Fitting an antibody to a winged-helix domain

A serine in a short loop just past a strand is the landmark of this site, with a helix bearing charged and nonpolar side chains close by. The target is an ArnR1-like winged helix-turn-helix domain-containing protein from a Candidatus Verstraetearchaeota archaeon, and the binder is an antibody Fv. Every structure and binding outcome here comes from computation, not experiment.

Target: MAEESEDVKKAIEYLNEYWSVGILRFFSDLKMMGVSDPKAVLRALVEKGYVELTSSGVVNATDKLPKVKKAKTLADLLGF

Starting design: VH: QVQLKESGPGLVAPSQSLSITCTVSGFSLTDYSVNWVRQPPGKGLEWLGMIWSDGSTGYNSALKSRLSISKDNSKSQVFLKMNSLHTDDTARYYCAREQHYAMDYWGQGTTLTVSS VL: DIQMTQSPASLSASVGETVTITCRASGNGSFYFAWYQQKQGKSPQLLVYYALLLRDGVPSRFSGSGSGTQYSLKINSLQPEDFGSYYCQHSYGSIRTFGGGTKLEIK

Numbering runs sequentially along each chain. Binder residues are marked VH or VL, and unmarked residues are the target's. The landmark serine is S55, the strand carries L53 and T54, and the helix carries R43, V46 and E47. The starting design is the first running best.

Problem. VH H100, in CDR-H3, rests against V46. VL F31, in CDR-L1, touches I23, L53, S55, S56 and G57 and shares a backbone hydrogen bond with S55. What is the predicted verdict on VH H100F with VL F31Y?

Solution. Very unfavorable. The variant has no reliable pose, and neither mutation can be singled out.

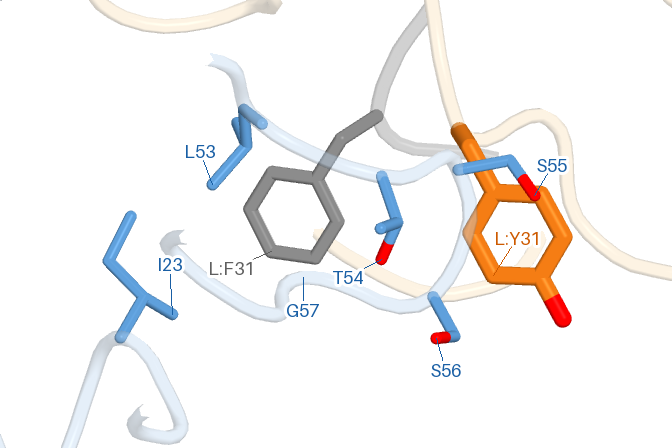
VL F31Y laid onto the earlier pose near I23, L53 and S55, with the old side chain gray, the new one orange and target residues blue. Each close-up shows one of several predicted models, with close polar atoms joined by dashes; only those that persist from model to model count as bonds in the text.

Problem. VL Y49, a framework residue, hydrogen-bonds to E47. Does VL Y49T impair predicted binding?

Solution. Yes, severely, and the pose becomes uncertain. Threonine keeps a hydroxyl but is probably too short to deliver it to E47.

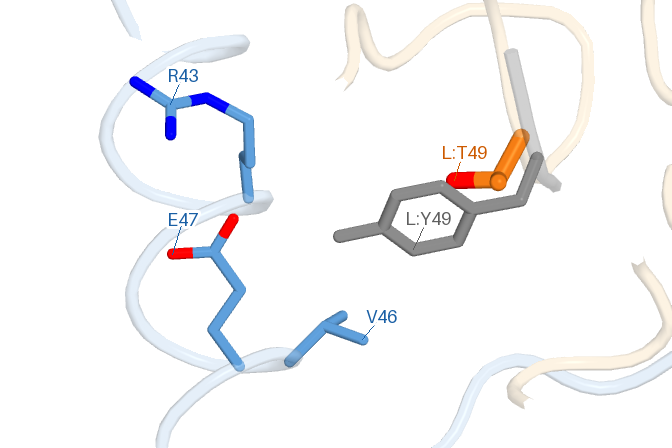
VL Y49T beside R43, V46 and E47.

Problem. VL Y32, in CDR-L1, lies against T54 and S55 and hydrogen-bonds to the backbone of L53 and S55. Is the VL Y32S variant expected to bind worse?

Solution. Yes, far worse, with no dependable placement. Serine likely lacks both the reach for those bonds and a ring to cover the strand.

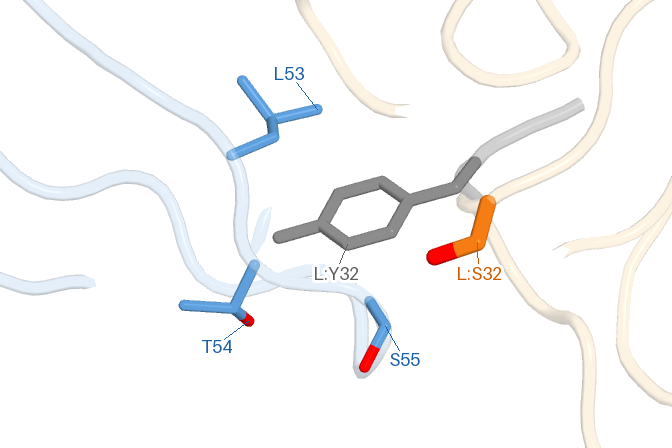
VL Y32S beside L53, T54 and S55.

Problem. VH H100 leans on V46. Is VH H100R a predicted upgrade?

Solution. No, more of a sidegrade, so histidine stays. Arginine keeps the contact and adds a hydrogen bond to the V46 backbone, a gain perhaps offset by the cost of ordering a flexible chain.

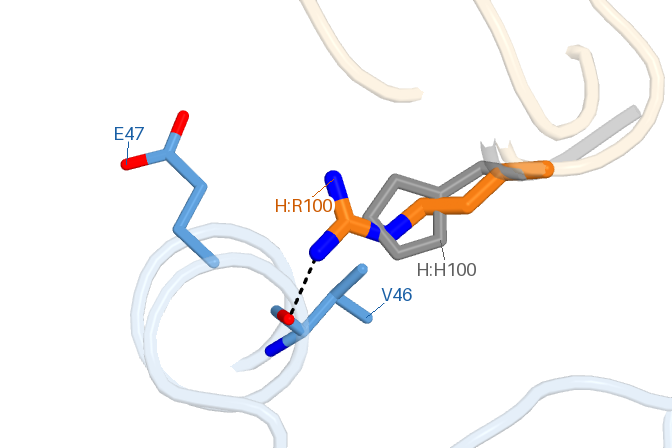
VH H100R beside V46 and E47.

Problem. VL F31 sits among I23, L53 and the S55 loop. Is the VL F31K version a better predicted binder than the running best?

Solution. No, a much poorer one, without a trustworthy pose. A flexible, charged chain probably cannot replace a flat ring against the nonpolar I23 and L53.

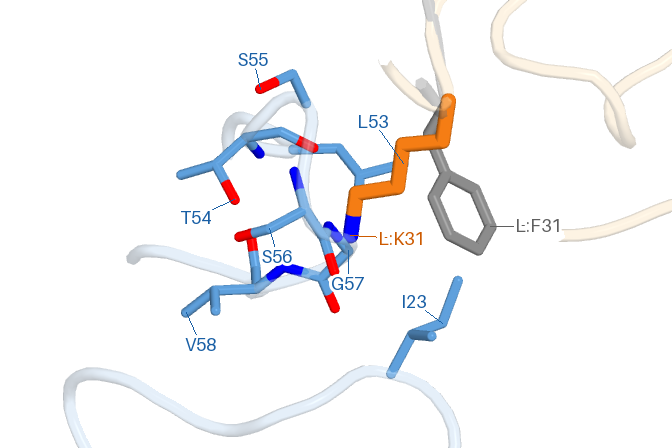
VL F31K laid onto the earlier pose near I23, L53 and S55.

Problem. VL F31 meets I23, L53 and the loop, while VL Y32 bonds to the backbone of L53 and S55. What is the computed verdict on VL F31Y with VL Y32H?

Solution. Favorable: stronger predicted binding, and both mutations enter the running best. The new rings keep the old contacts, histidine being able to hydrogen-bond through its nitrogens. Unchanged contacts do not explain the gain or say which mutation earns it. Since VL Y31 works here, VH H100F becomes the likelier cause of the first variant's loss.

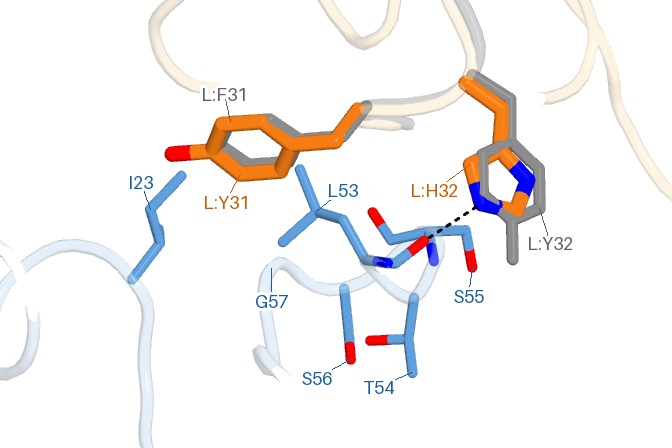
VL F31Y and VL Y32H beside I23, L53, T54 and S55.

Problem. VL D56, in CDR-L2, only grazes R43 and E47. Does VL D56Y impair modelled binding?

Solution. No, it improves it and is carried forward. Tyrosine settles against both residues, although VL L52 loses a contact with F27. The ring likely covers the nonpolar stems of the two side chains, and a negative charge near E47 is gone.

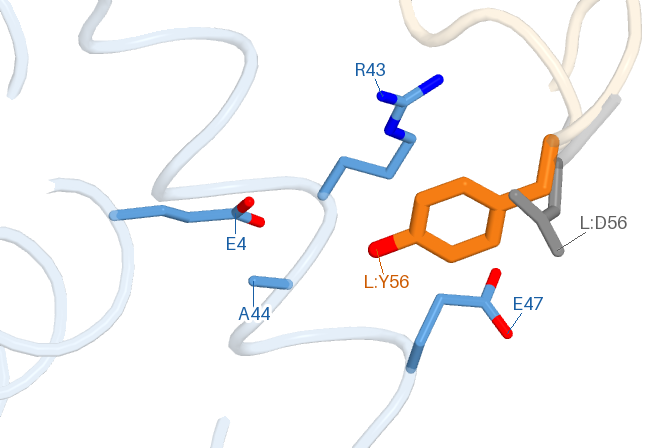
VL D56Y beside R43, A44 and E47.

Problem. VL S30 brushes S55, and VL Y49 bonds to E47. Is the variant with VL S30D and VL Y49E expected to bind worse?

Solution. Yes, much worse, and no convincing pose emerges. Glutamate would face the like charge of E47, a plausible cause, though the aspartate may contribute.

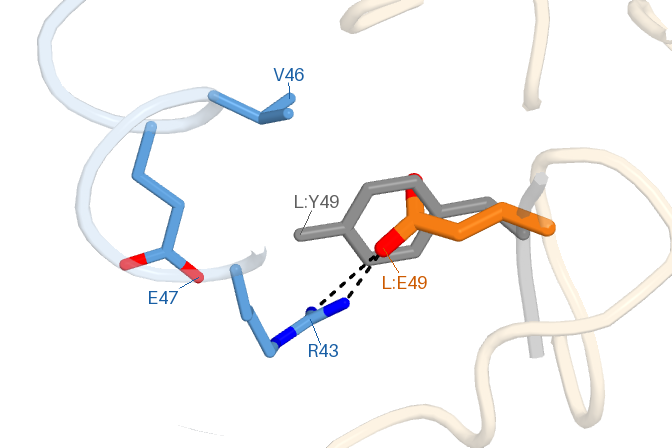
VL Y49E beside R43, V46 and E47.

Problem. VL Y31 reaches from I23 to the loop, and VL H32 bonds to the backbone of L53 and S55. Is VL Y31I with VL H32N a predicted upgrade?

Solution. No, a large downgrade. Isoleucine keeps the backbone bond to S55 but loses I23 and S56, while asparagine makes neither of histidine's bonds and only skims S55. Both replacements seem too small, and new contacts elsewhere, with F27 and K39, do not compensate.

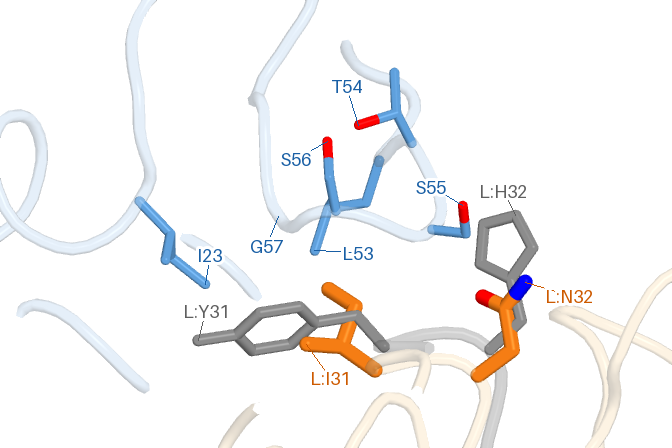
VL Y31I and VL H32N beside I23, L53, T54 and S55.

Problem. VH H100 touches V46, and VL Y56 covers R43 and E47. Does VH H100R with VL Y56H make a better predicted binder than the running best?

Solution. No, a poorer one. Arginine again bonds to the V46 backbone, but histidine leaves R43 and hardly meets E47. As VH H100R alone was neutral earlier, the smaller ring is the likelier cause.

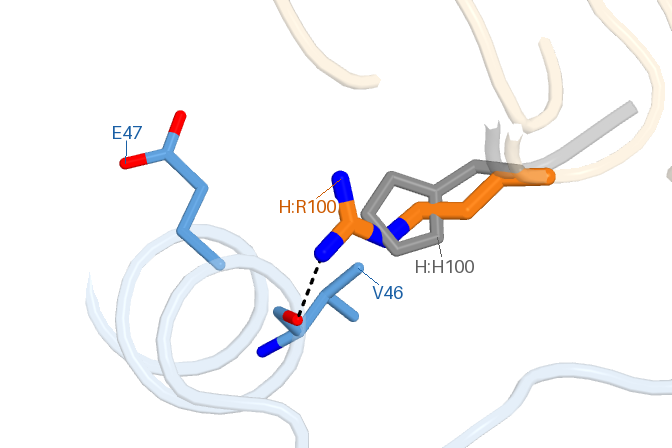
VH H100R beside V46 and E47.

Problem. VH A102, in CDR-H3, has no lasting contact with the target. What is the predicted verdict on VH A102S?

Solution. Indifferent: no real change, and alanine stays. VL L53 picks up V46, but the serine itself makes no steady contact, so its hydroxyl probably has nothing to offer.

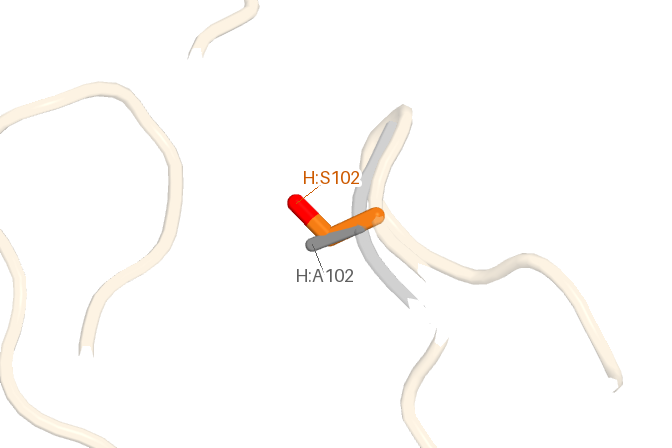
VH A102S, with no target residue close enough to draw.

Problem. VL Y50, in CDR-L2, lies against V46 and L53. Does VL Y50D impair predicted binding?

Solution. Yes, greatly, leaving no reliable pose. A short, charged side chain is likely a poor partner for two nonpolar residues.

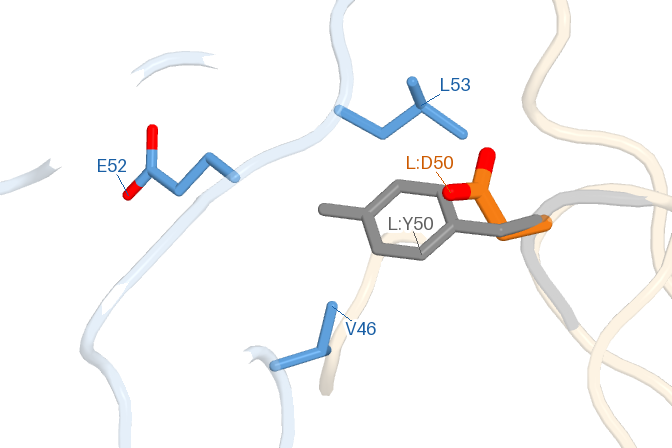
VL Y50D laid onto the earlier pose near V46, E52 and L53.

Problem. VL Y31 touches I23, L53 and the loop, and VL Y50 spans V46 and L53. Is the variant with VL Y31L and VL Y50R expected to bind worse?

Solution. Yes, far worse, and its placement is uncertain. Both rings around L53 disappear, and either loss might be enough.

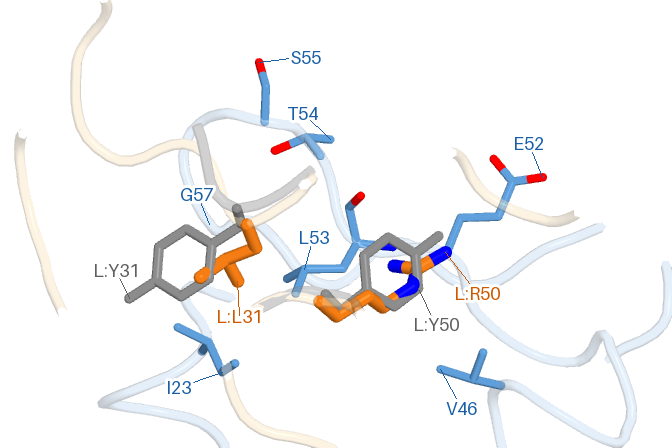
VL Y31L and VL Y50R laid onto the earlier pose near I23, V46 and L53.

Problem. VL Y50 bridges V46 on the helix and L53 on the strand. Is VL Y50I a computed upgrade?

Solution. No, a steep downgrade. Isoleucine keeps L53 but loses V46, and contacts gained with F27 and K39 do not make up for it. Being nonpolar seems insufficient without the reach to join helix and strand.

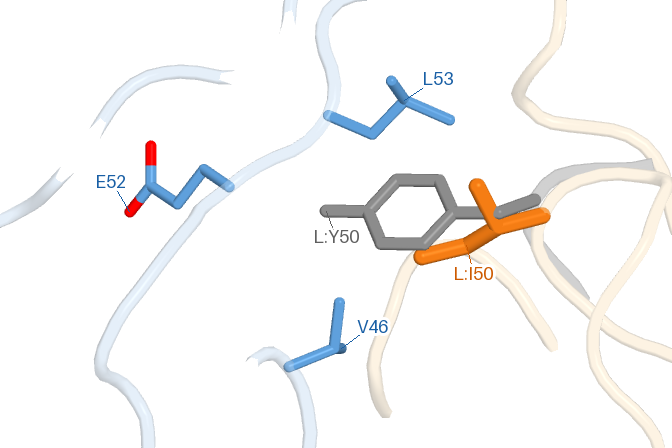
VL Y50I beside V46, E52 and L53.

Problem. VL Y56 rests on R43 and E47. Is the VL Y56G version a better predicted binder than the running best?

Solution. No, a poorer one. Glycine holds no steady contact. Together with the aspartate and histidine results, this suggests that a large ring covering the helix is what helps.

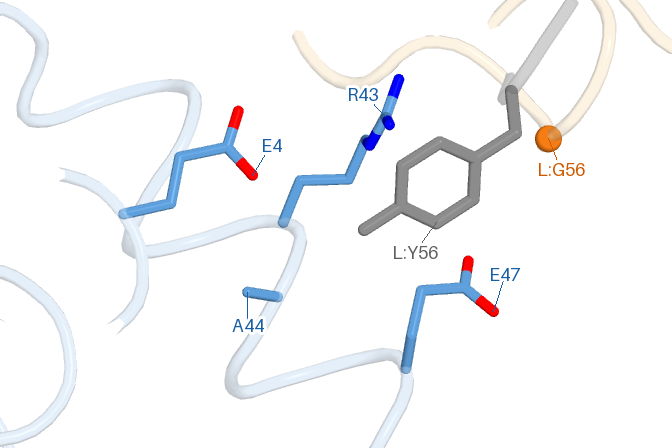
VL Y56G beside R43, A44 and E47.

Problem. VL Y49 offers its hydroxyl to E47. What is the modelled verdict on VL Y49R?

Solution. Strongly unfavorable. Arginine forms a salt bridge with E47, and other binder residues gain contacts with V46, so the contacts do not explain the loss. With threonine and a glutamate-bearing variant also faring badly, tyrosine's shape may matter as much as its bond.

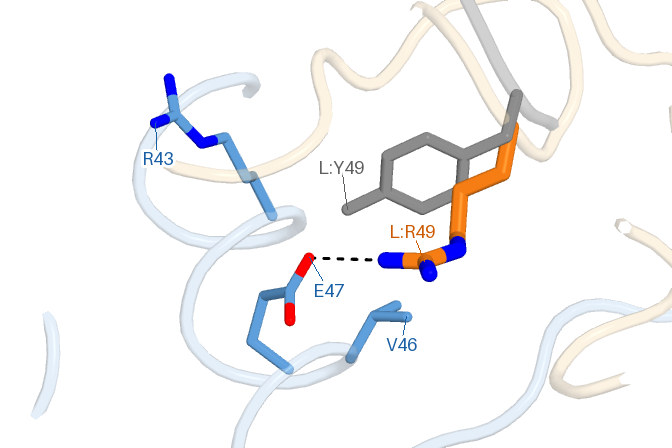
VL Y49R beside R43, V46 and E47.

Problem. VH D104, in CDR-H3, makes no persistent target contact. Does VH D104R impair predicted binding?

Solution. No, it improves it and joins the running best. Arginine forms a salt bridge with E47, while VL L53 gains V46 and VL Y92 gains S55. The longer, oppositely charged side chain probably helps because it engages E47 while VL Y49 stays in place.

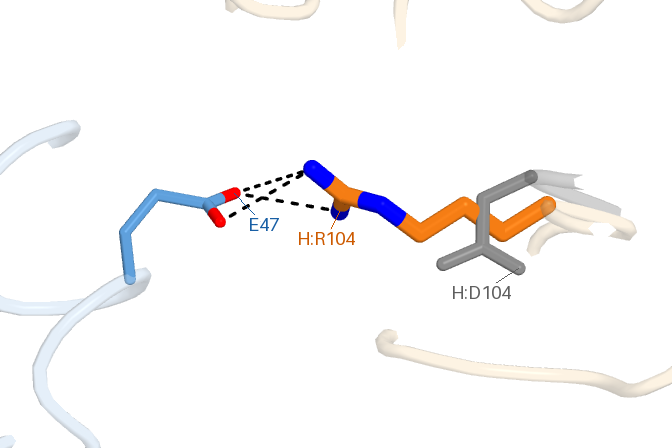
VH D104R beside E47.

Problem. VL Y31 nestles against I23, L53 and the loop. VL Y50 touches V46 and L53 and now also hydrogen-bonds to the L53 backbone. Is the variant with VL Y31R and VL Y50F expected to bind worse?

Solution. Yes, far worse, with no credible pose. Arginine puts a charge where lysine fared badly, and phenylalanine lacks the hydroxyl that presumably makes the backbone bond. Their effects cannot be separated.

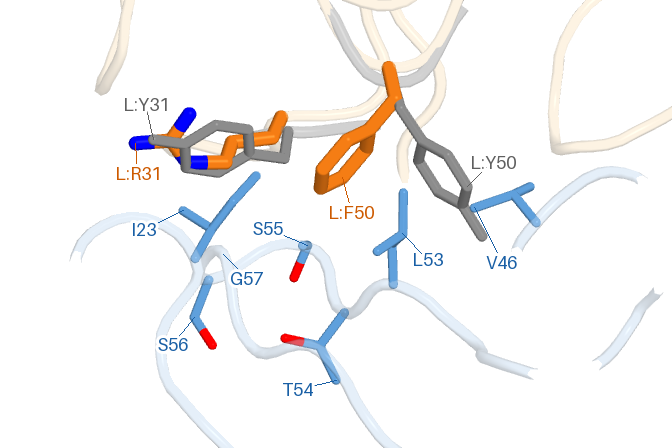
VL Y31R and VL Y50F beside I23, V46, L53 and S55.

The overall best carries VL F31Y, VL Y32H, VL D56Y and VH D104R. It is predicted to bind far better than the start, with a confidently modelled interface.

Final design: VH: QVQLKESGPGLVAPSQSLSITCTVSGFSLTDYSVNWVRQPPGKGLEWLGMIWSDGSTGYNSALKSRLSISKDNSKSQVFLKMNSLHTDDTARYYCAREQHYAMRYWGQGTTLTVSS VL: DIQMTQSPASLSASVGETVTITCRASGNGSYHFAWYQQKQGKSPQLLVYYALLLRYGVPSRFSGSGSGTQYSLKINSLQPEDFGSYYCQHSYGSIRTFGGGTKLEIK

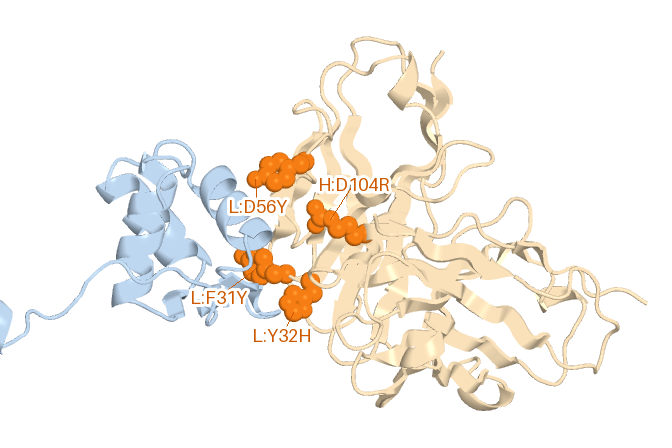
The final complex, with the target pale blue, the binder pale orange and side chains that differ from the start as orange spheres.

The predictions favor an interface carried mainly by VL rings. At the strand and loop, they favor an aromatic at VL 31 against I23 and L53, and a ring at VL 32 that can hydrogen-bond to the backbone. Tyrosine followed by histidine is the best pair tried. Tyrosine is also preferred at VL 50, joining V46 to L53.

Along the helix, the predictions favor tyrosine at VL 49 bonding to E47, tyrosine at VL 56 covering R43 and E47, and arginine at VH 104 pairing with E47. Histidine and arginine serve about equally at VH 100. VL L52, VL L53 and VL L54 add helix contacts but are untested. The changes to avoid are shrinking the rings or putting charges in their place at VL 31, 49 or 50, even when a salt bridge results.